Side-chain replacements in a minibinder against a DUF416 family protein

A surface that mixes aromatic rings, acidic side chains and exposed backbone poses a chemical problem: a binder must cover the greasy parts while compensating the polar groups for the water it displaces. This site on a DUF416 family protein from Burkholderiales posed that problem to a 65-residue minibinder with two helices at the interface. All structures and effects described here came from computation, and none from experiment.

Target sequence: MTDTLINTLSVVAKQCVAVTCLERFCRQFQIEHPALFALVEHIWKVAQVEPANFVAWESGFASLPISGLGDDWPQEVQDAIPQKVLQPLNKLVDHVVETSAVTWYGNDLPATTRQLQNVLEICKVHGVTTPELRQYIQLQPEIHGGWGPPLTDQELAAWRALA

Starting binder sequence: MSPYEIFKKFRDEQGEKAEKRVEERFKEVEDEEDPEELERKRKFIKYDTEREVLSEFVEKEEKED

Folding the sequences together gives this model.
């Protein structure tokens, strides 16, 4: 995958690619834990979060059992994960969440690309196939400061099916 | 208004305040000797603190309406 194609994606699209990679990683290694399911579902809400509710969506990360924002992972979550992939999964979660988070309190759009590249590399190293990026191209990815438009229900269903 | 515009206004008006508060809180974990653990703790402090300052900012903006 090239930096050029990744750079054509909106922040929302990059975030959706990243969370799809997390879902695929978890499926490949048979990782099934409510904490990871809750994180994945919360991240997917970004695709349709309305402008007025974005702060509430960001704040909701603080209520999750794991958030990827520097929190300690509860021991029972760690115990549920094969030791072989615990460290890579932890790093993957961090990069997945950072894919959009680098734009929340900082203005670092190039960092969204670097975070997504880290997600893709972790998947590659562990034999997890990643989705075809062309599937996430939108007509107006540049609006809203590069965040792009919110997805319709149809678009969201289509993107979630790529997981 | 877009989600980006809300955070941009916050960064423009409150960014220095948030950075100062984050730097003060970094002192809480400066004794951590493991570089990865230090980075993780600083990341948590950063987002936790910025969220707090943002919450105060949003509350203030609502009262001025």
């Amino acid at each position: 995958m090239t930096d050029t194609l990744i750079n054509t994606l909106s922040v929302v699209a990059k975030q959706c690619v990243a969370v799809t990679c997390l879902e695929r990683f978890c499926r490949q290694f048979q990782i099934e834990h409510p904490a990871l399911f809750a994180l994945v579902e919360h991240i997917w809400k970004v695709a349709q979060v309305e402008p007025a509710n974005f702060v509430a969506w960001e704040s909701g990360f603080a209520s999750l059992p794991i958030s990827g924002l520097g929190d300690d992972w509860p021991q029972e979550v760690q115990d549920a994960i094969p030791q072989k992939v615990l460290q890579p999964l932890n790093k993957l979660v961090d990069h997945v969440v950072e894919t959009s988070a680098v734009t929340w309190y900082g203005n670092d759009l190039p960092a969204t690309t670097r975070q997504l590249q880290n997600v893709l590399e972790i998947c590659k190293v562990h034999g997890v196939t990643t989705p075809e990026l062309r599937q996430y191209i939108q007509l107006q990815p540049e609006i809203h400061g590069g965040w792009g438009p919110p997805l319709t229900d149809q678009e969201l269903a289509a993107w979630r099916a790529l997981a | 208004m877009s989600p980006y515009e809300i955070f941009k206004k916050f960064r423009d008006e409150q960014g220095e305040k948030a950075e100062k508060r984050v730097e003060e809180r970094f002192k809480e974990v400066e004794d951590e000797e493991d570089p990865e653990e230090l980075e993780r703790k600083r990341k948590f402090i950063k987002y936790d603190t910025e969220r707090e300052v943002l919450s105060e900012f949003v509350e203030k903006e609502e009262k001025e309406d």

The binder's first helix lay against target Phe54, Trp104, Tyr105 and Trp147, while its second reached target Glu58, Asp72, Asp94 and Glu98. Each mutant carried one replacement in the binder and was compared with the parent, the best design up to that point.

The replacement p.Glu50Met changed a second-helix glutamate that rested against target Tyr105. Computed binding went up, and the mutant became the parent. Met50 kept that contact, binder Phe7 traded target Tyr105 for Trp147, and binder Val58 reached target Val55. An uncharged chain may have suited the ring in this setting, though the benefit could also have come from the shifts elsewhere.

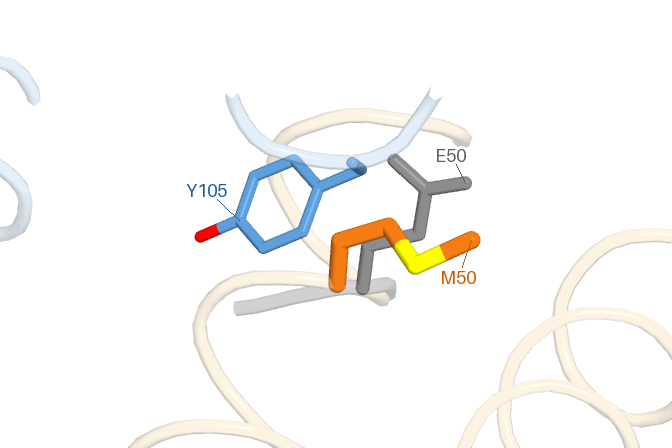
The p.Glu50Met site, with the old side chain in gray, the new one in orange and target Tyr105 in blue. In every panel, a dashed line is a polar contact in that particular model; the description keeps to bonds found in a majority of the models.

In p.Lys46Tyr, a ring replaced a second-helix lysine that had no lasting contact with the target. The mutant scored level with the parent and was set aside. Tyr46 reached target Tyr105, so an added contact did not necessarily bring an advantage.

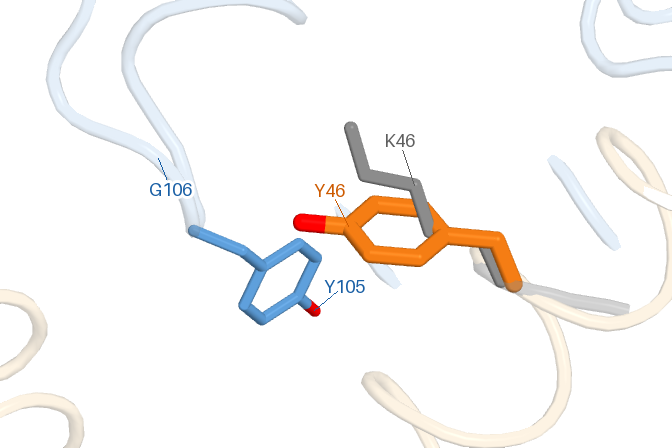
p.Lys46Tyr beside target Tyr105 and Gly106.

On the first helix, p.Ile6Met altered a residue that only grazed target Phe54. Computed binding was essentially unchanged, and the parent stayed. Methionine found no stable partner, so probably little was lost or gained.

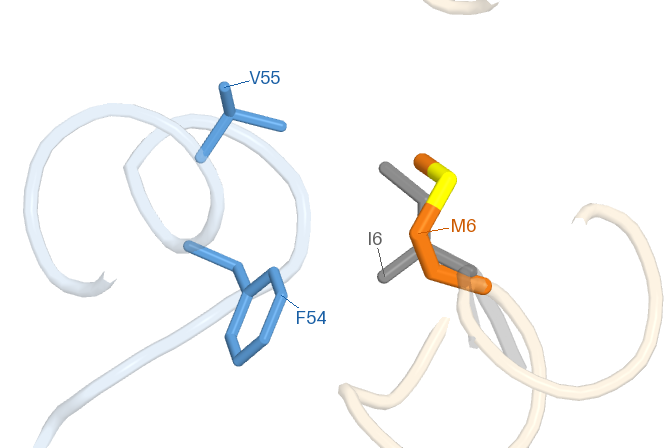
p.Ile6Met with target Phe54 and Val55.

The replacement p.Tyr47Trp enlarged a second-helix ring that sat among target Leu69, Ala101, Trp104 and Tyr105 and hydrogen-bonded to Glu98. It was predicted to weaken binding greatly and was dropped. Tryptophan still touched target Leu69 and Trp104, but otherwise lay against Phe61 and Ala62 and bonded to Glu58, which lost its salt bridge to binder Arg51. The larger ring apparently could not reproduce tyrosine's fit and disturbed its neighbors.

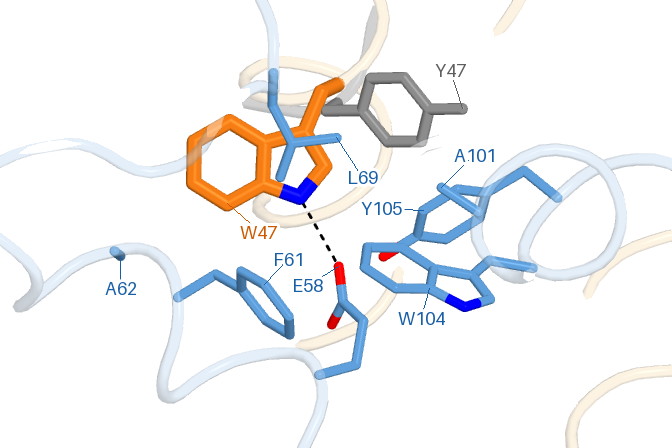
p.Tyr47Trp among target Glu58, Phe61, Ala62, Leu69, Trp104 and Tyr105.

Farther along that helix, p.Val58Asp put a charge where valine touched target Val55. Predicted binding held steady, and valine was retained. Aspartate touched the same residue, suggesting a peripheral contact with little need for a hydrophobic side chain.

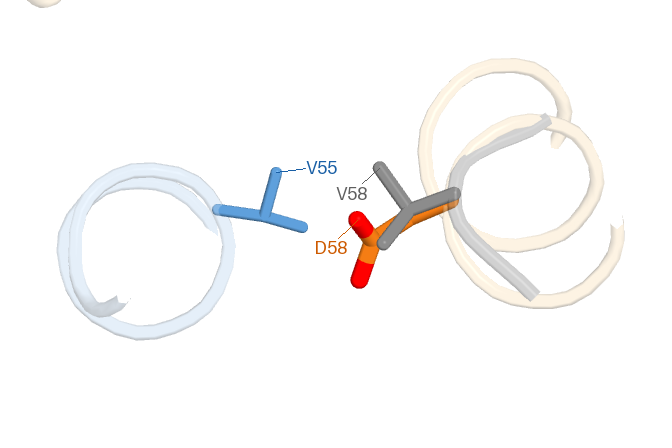
p.Val58Asp next to target Val55.

Binder Arg51, changed in p.Arg51His, had formed a salt bridge from the second helix to target Glu58 and lain along Ser59 and Ala62. This mutant scored below the parent. Histidine hydrogen-bonded to Glu58 and kept Ser59, but the bridge and the Ala62 contact disappeared, as did the contact of binder Phe44 with target Asp71. A short, rigid, polar ring may have followed this surface poorly.

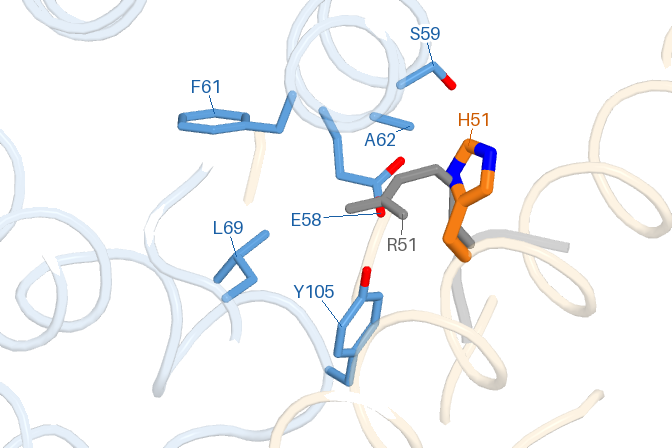
p.Arg51His with target Glu58, Ser59, Ala62 and their neighbors.

With p.Arg51Lys, the same position facing target Glu58, Ser59 and Ala62 kept its positive charge. Computed binding went down, so arginine stayed. Lysine touched only Ser59, which suggested that charge alone could not substitute for lying against Glu58.

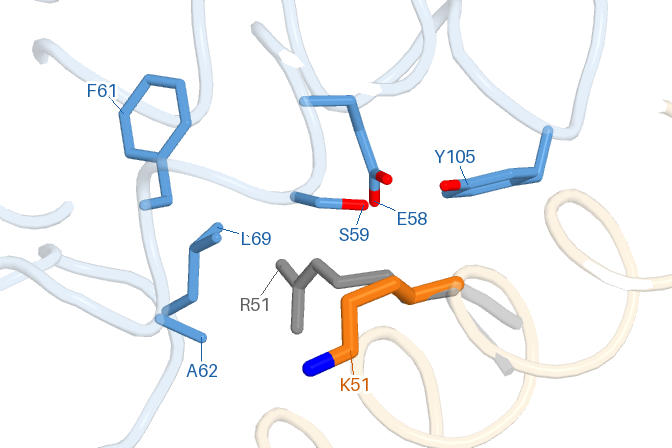
p.Arg51Lys near target Glu58, Ser59 and Ala62.

The replacement p.Lys43Asn shortened a second-helix lysine that formed salt bridges with target Asp94 and Glu98, bonded to the Gly68 backbone and lay across Leu69 and Gly70. It was predicted to diminish binding and was not kept. Asparagine made just a hydrogen bond to Glu98, probably lacking both the reach and the charge for this acidic patch.

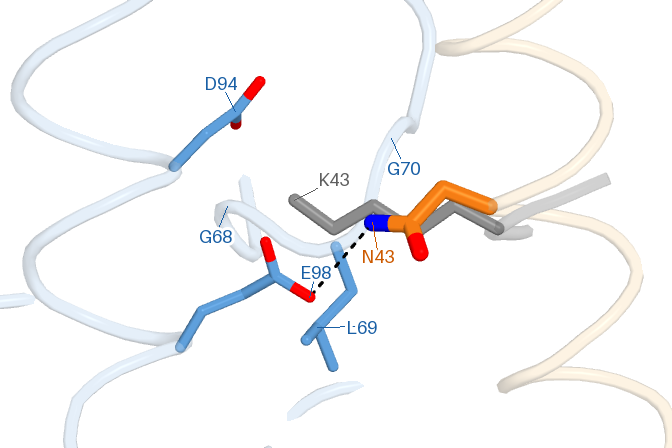
p.Lys43Asn with target Gly68, Leu69, Gly70, Asp94 and Glu98.

In p.Tyr47Val, a small branched residue replaced the ring that met target Leu69, Glu98, Ala101, Trp104 and Tyr105. The mutant scored far below the parent. Valine reached only Leu69. Together with the tryptophan result, this implied that the site favored tyrosine's particular shape and hydroxyl over hydrophobicity alone.

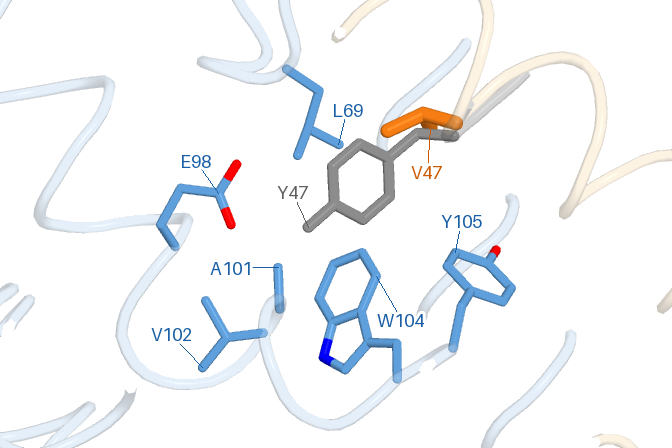
p.Tyr47Val among target Leu69, Glu98, Ala101, Trp104 and Tyr105.

Back on the first helix, p.Phe7Leu replaced a ring in contact with target Phe54, Trp104 and Trp147. The change was predicted to boost binding and was carried forward. Leucine kept Phe54 and Trp104, while binder Pro3 gained target Val49, binder Glu5 bonded to target His144, and binder Leu54 met target Phe54. The smaller side chain may have let the surrounding binder settle more closely.

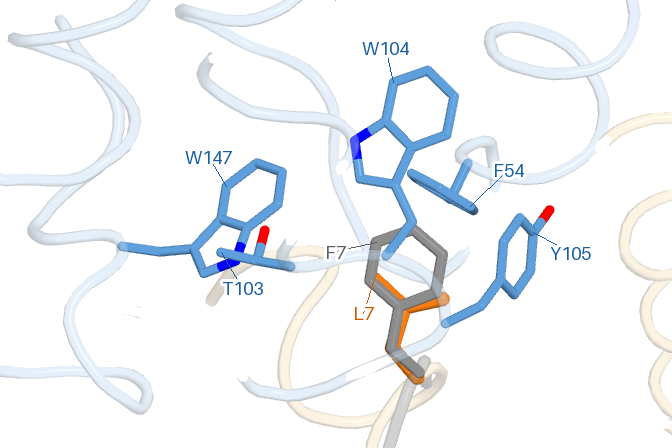
p.Phe7Leu with target Phe54, Trp104 and Trp147.

Next door, p.Ile6Leu moved the branch point of a side chain that now touched target Pro51. The mutant scored above the parent and took its place. Leu6 contacted both Pro51 and Phe54 of the target, so its shape plausibly fitted this nonpolar patch better at the same size.

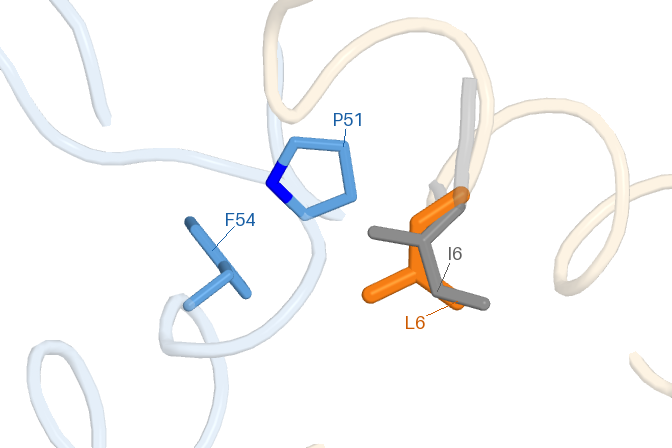
p.Ile6Leu beside target Pro51 and Phe54.

The replacement p.Glu39Tyr involved a second-helix glutamate with no regular partner on the target. It made no appreciable difference to computed binding and was left out. Tyrosine merely brushed target Glu98, probably from too far away to matter.

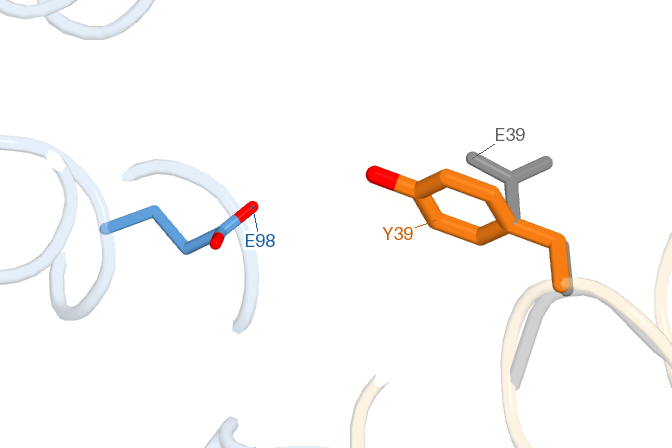
p.Glu39Tyr and target Glu98.

At the start of the first helix, p.Pro3Val replaced a proline nestled against target Val49, Glu50, Phe54 and Trp147. The mutant scored about the same as the parent, which was retained. Valine kept those partners and added target Pro51, but binder Tyr4 lost target Trp147 and binder Glu5 lost target His144. The gain and losses may have canceled.

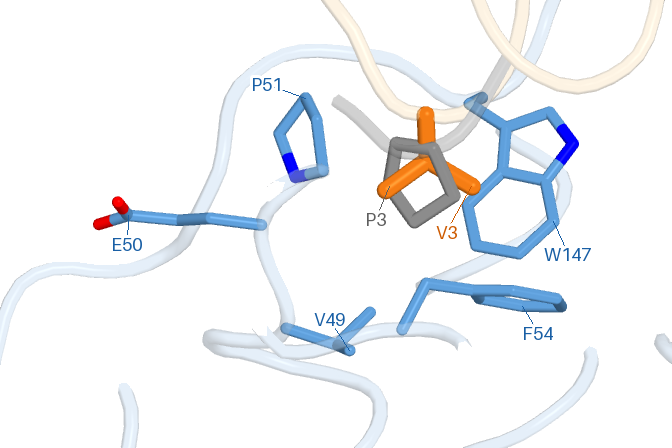
p.Pro3Val among target Val49, Glu50, Pro51, Phe54 and Trp147.

In p.Pro3Ala, a methyl group replaced the same proline ring, with the same target neighbors. The replacement was computed to be unfavorable, and proline stayed. Alanine touched only target Phe54, suggesting that this corner needed roughly the bulk of proline or valine.

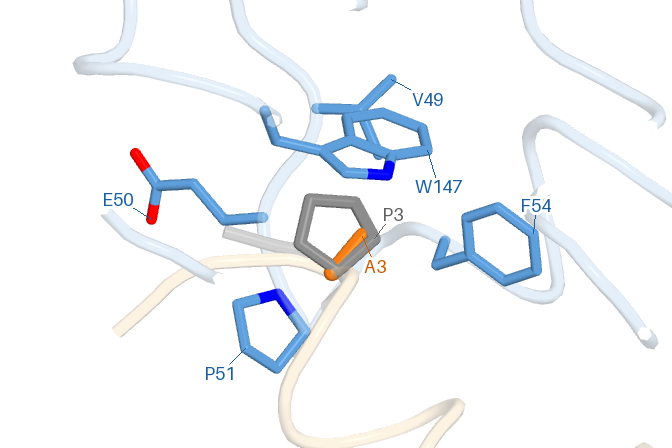
p.Pro3Ala among target Val49, Glu50, Pro51, Phe54 and Trp147.

The replacement p.Met50Glu restored the binder's original residue where methionine leaned on target Tyr105. Computed binding hardly moved, and methionine remained. Glutamate touched Tyr105 as well. Methionine's earlier advantage may therefore have depended on the surrounding sequence, which had since changed at binder positions 6 and 7.

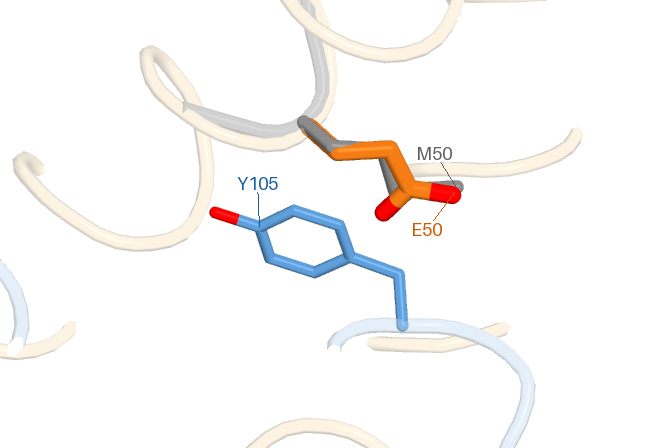
p.Met50Glu next to target Tyr105.

With p.Leu6Tyr, an aromatic ring replaced the leucine lying on target Pro51 and Phe54. Computed binding went down sharply, and leucine was kept. Tyrosine left both partners for target Val55, binder Glu5 no longer lay against target His144, and binder Arg11 lost its bonds to the backbone of target Thr103 and Trp104. The ring was probably too bulky and displaced the first helix.

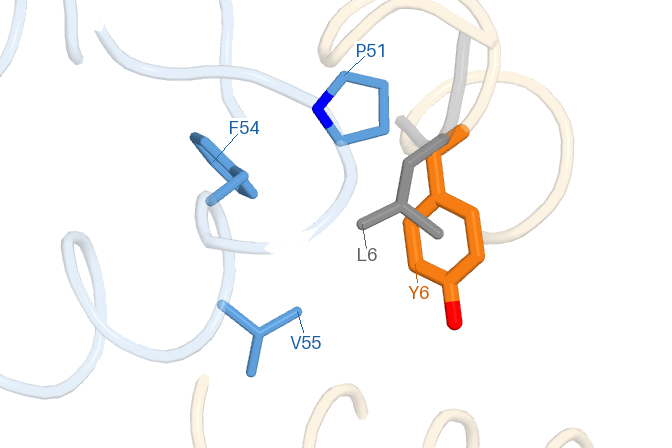
p.Leu6Tyr with target Pro51, Phe54 and Val55.

The replacement p.Arg51Leu removed the charge from a residue that, in this parent, lay along target Glu58 and Ser59 and formed a salt bridge with the former. It was computed to be neutral and was not adopted. Leucine touched both residues without the bridge, and binder Leu6 lost target Phe54. Although histidine and lysine had been tested in an earlier parent, the comparison suggested that a well-placed aliphatic chain mattered more here than charge.

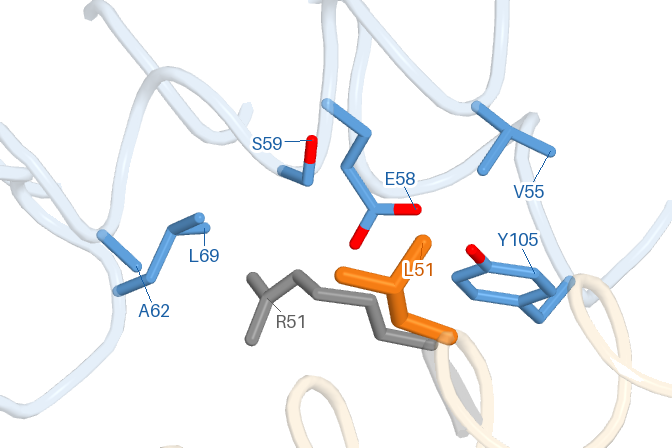
p.Arg51Leu near target Val55, Glu58, Ser59 and Ala62.

In p.Tyr4Ser, the first helix gave up a ring that rested on target His144, Gly145 and Trp147. This was predicted to weaken binding, so tyrosine stayed. Serine bonded to the His144 backbone and still touched Trp147, but it lost Gly145, and binder Glu5 let go of target His144. The new hydrogen bond apparently could not replace broad coverage of the loop.

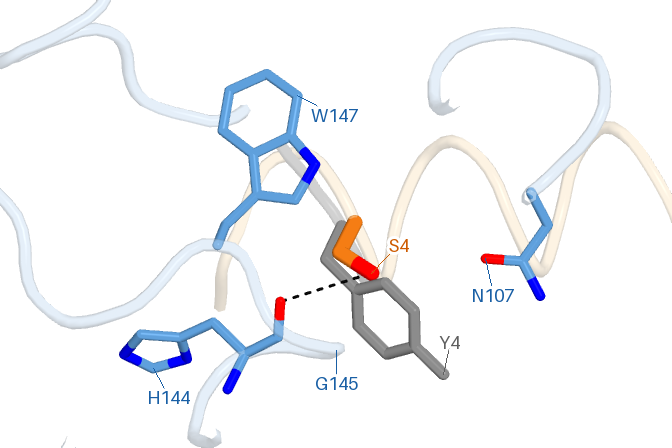
p.Tyr4Ser with target Asn107, His144, Gly145 and Trp147.

The replacement p.Arg11Glu reversed the charge of a first-helix residue that bonded to the backbone of target Thr103 and Trp104 and lay along Tyr105, Gly106 and Asn107. The mutant scored on a par with the parent, which stayed. Glutamate only skimmed Gly106, while binder Tyr4 gained target Asn107. The contacts did not explain why so much could be lost without a predicted cost.

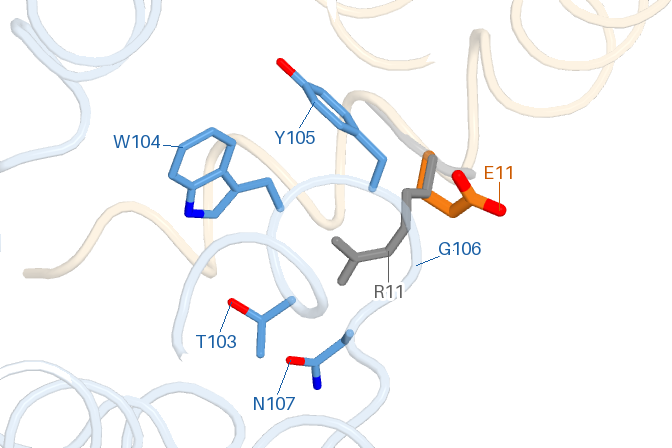
p.Arg11Glu beside target residues Thr103 through Asn107.

The best design overall combined p.Glu50Met, p.Phe7Leu and p.Ile6Leu. It scored far above the starting binder, and its interface was predicted with confidence.

Final binder sequence: MSPYELLKKFRDEQGEKAEKRVEERFKEVEDEEDPEELERKRKFIKYDTMREVLSEFVEKEEKED

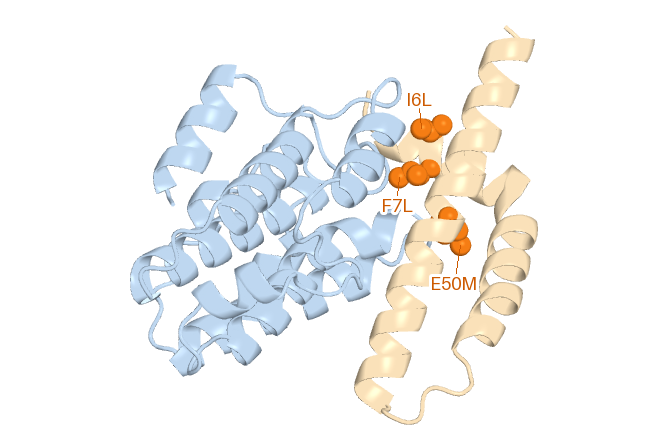
The whole final complex, with the target in pale blue, the binder in pale orange and the side chains of binder Leu6, Leu7 and Met50 as orange spheres.

On the binder's second helix, the predictions favored Tyr47, fitted between target Leu69 and Trp104 and bonded to Glu98, and the long, positive Lys43 beside target Asp94 and Glu98. Binder position 51 accepted arginine or leucine along target Glu58, and methionine at binder position 50 was a less certain preference. On the first helix, they favored proline or valine at position 3, tyrosine at 4 over the target's His144 loop, and leucines at 6 and 7 against target Phe54.

The predictions argued against tryptophan or valine at binder position 47, a bulky ring at 6, very small residues at 3 and 4, a short neutral residue at 43, and histidine or lysine at 51. Binder positions 11, 39, 46 and 58 tolerated the one replacement tried at each. Overall, the models favored keeping the tyrosine and lysine anchors and covering the target's aromatic surface with medium-sized aliphatic side chains.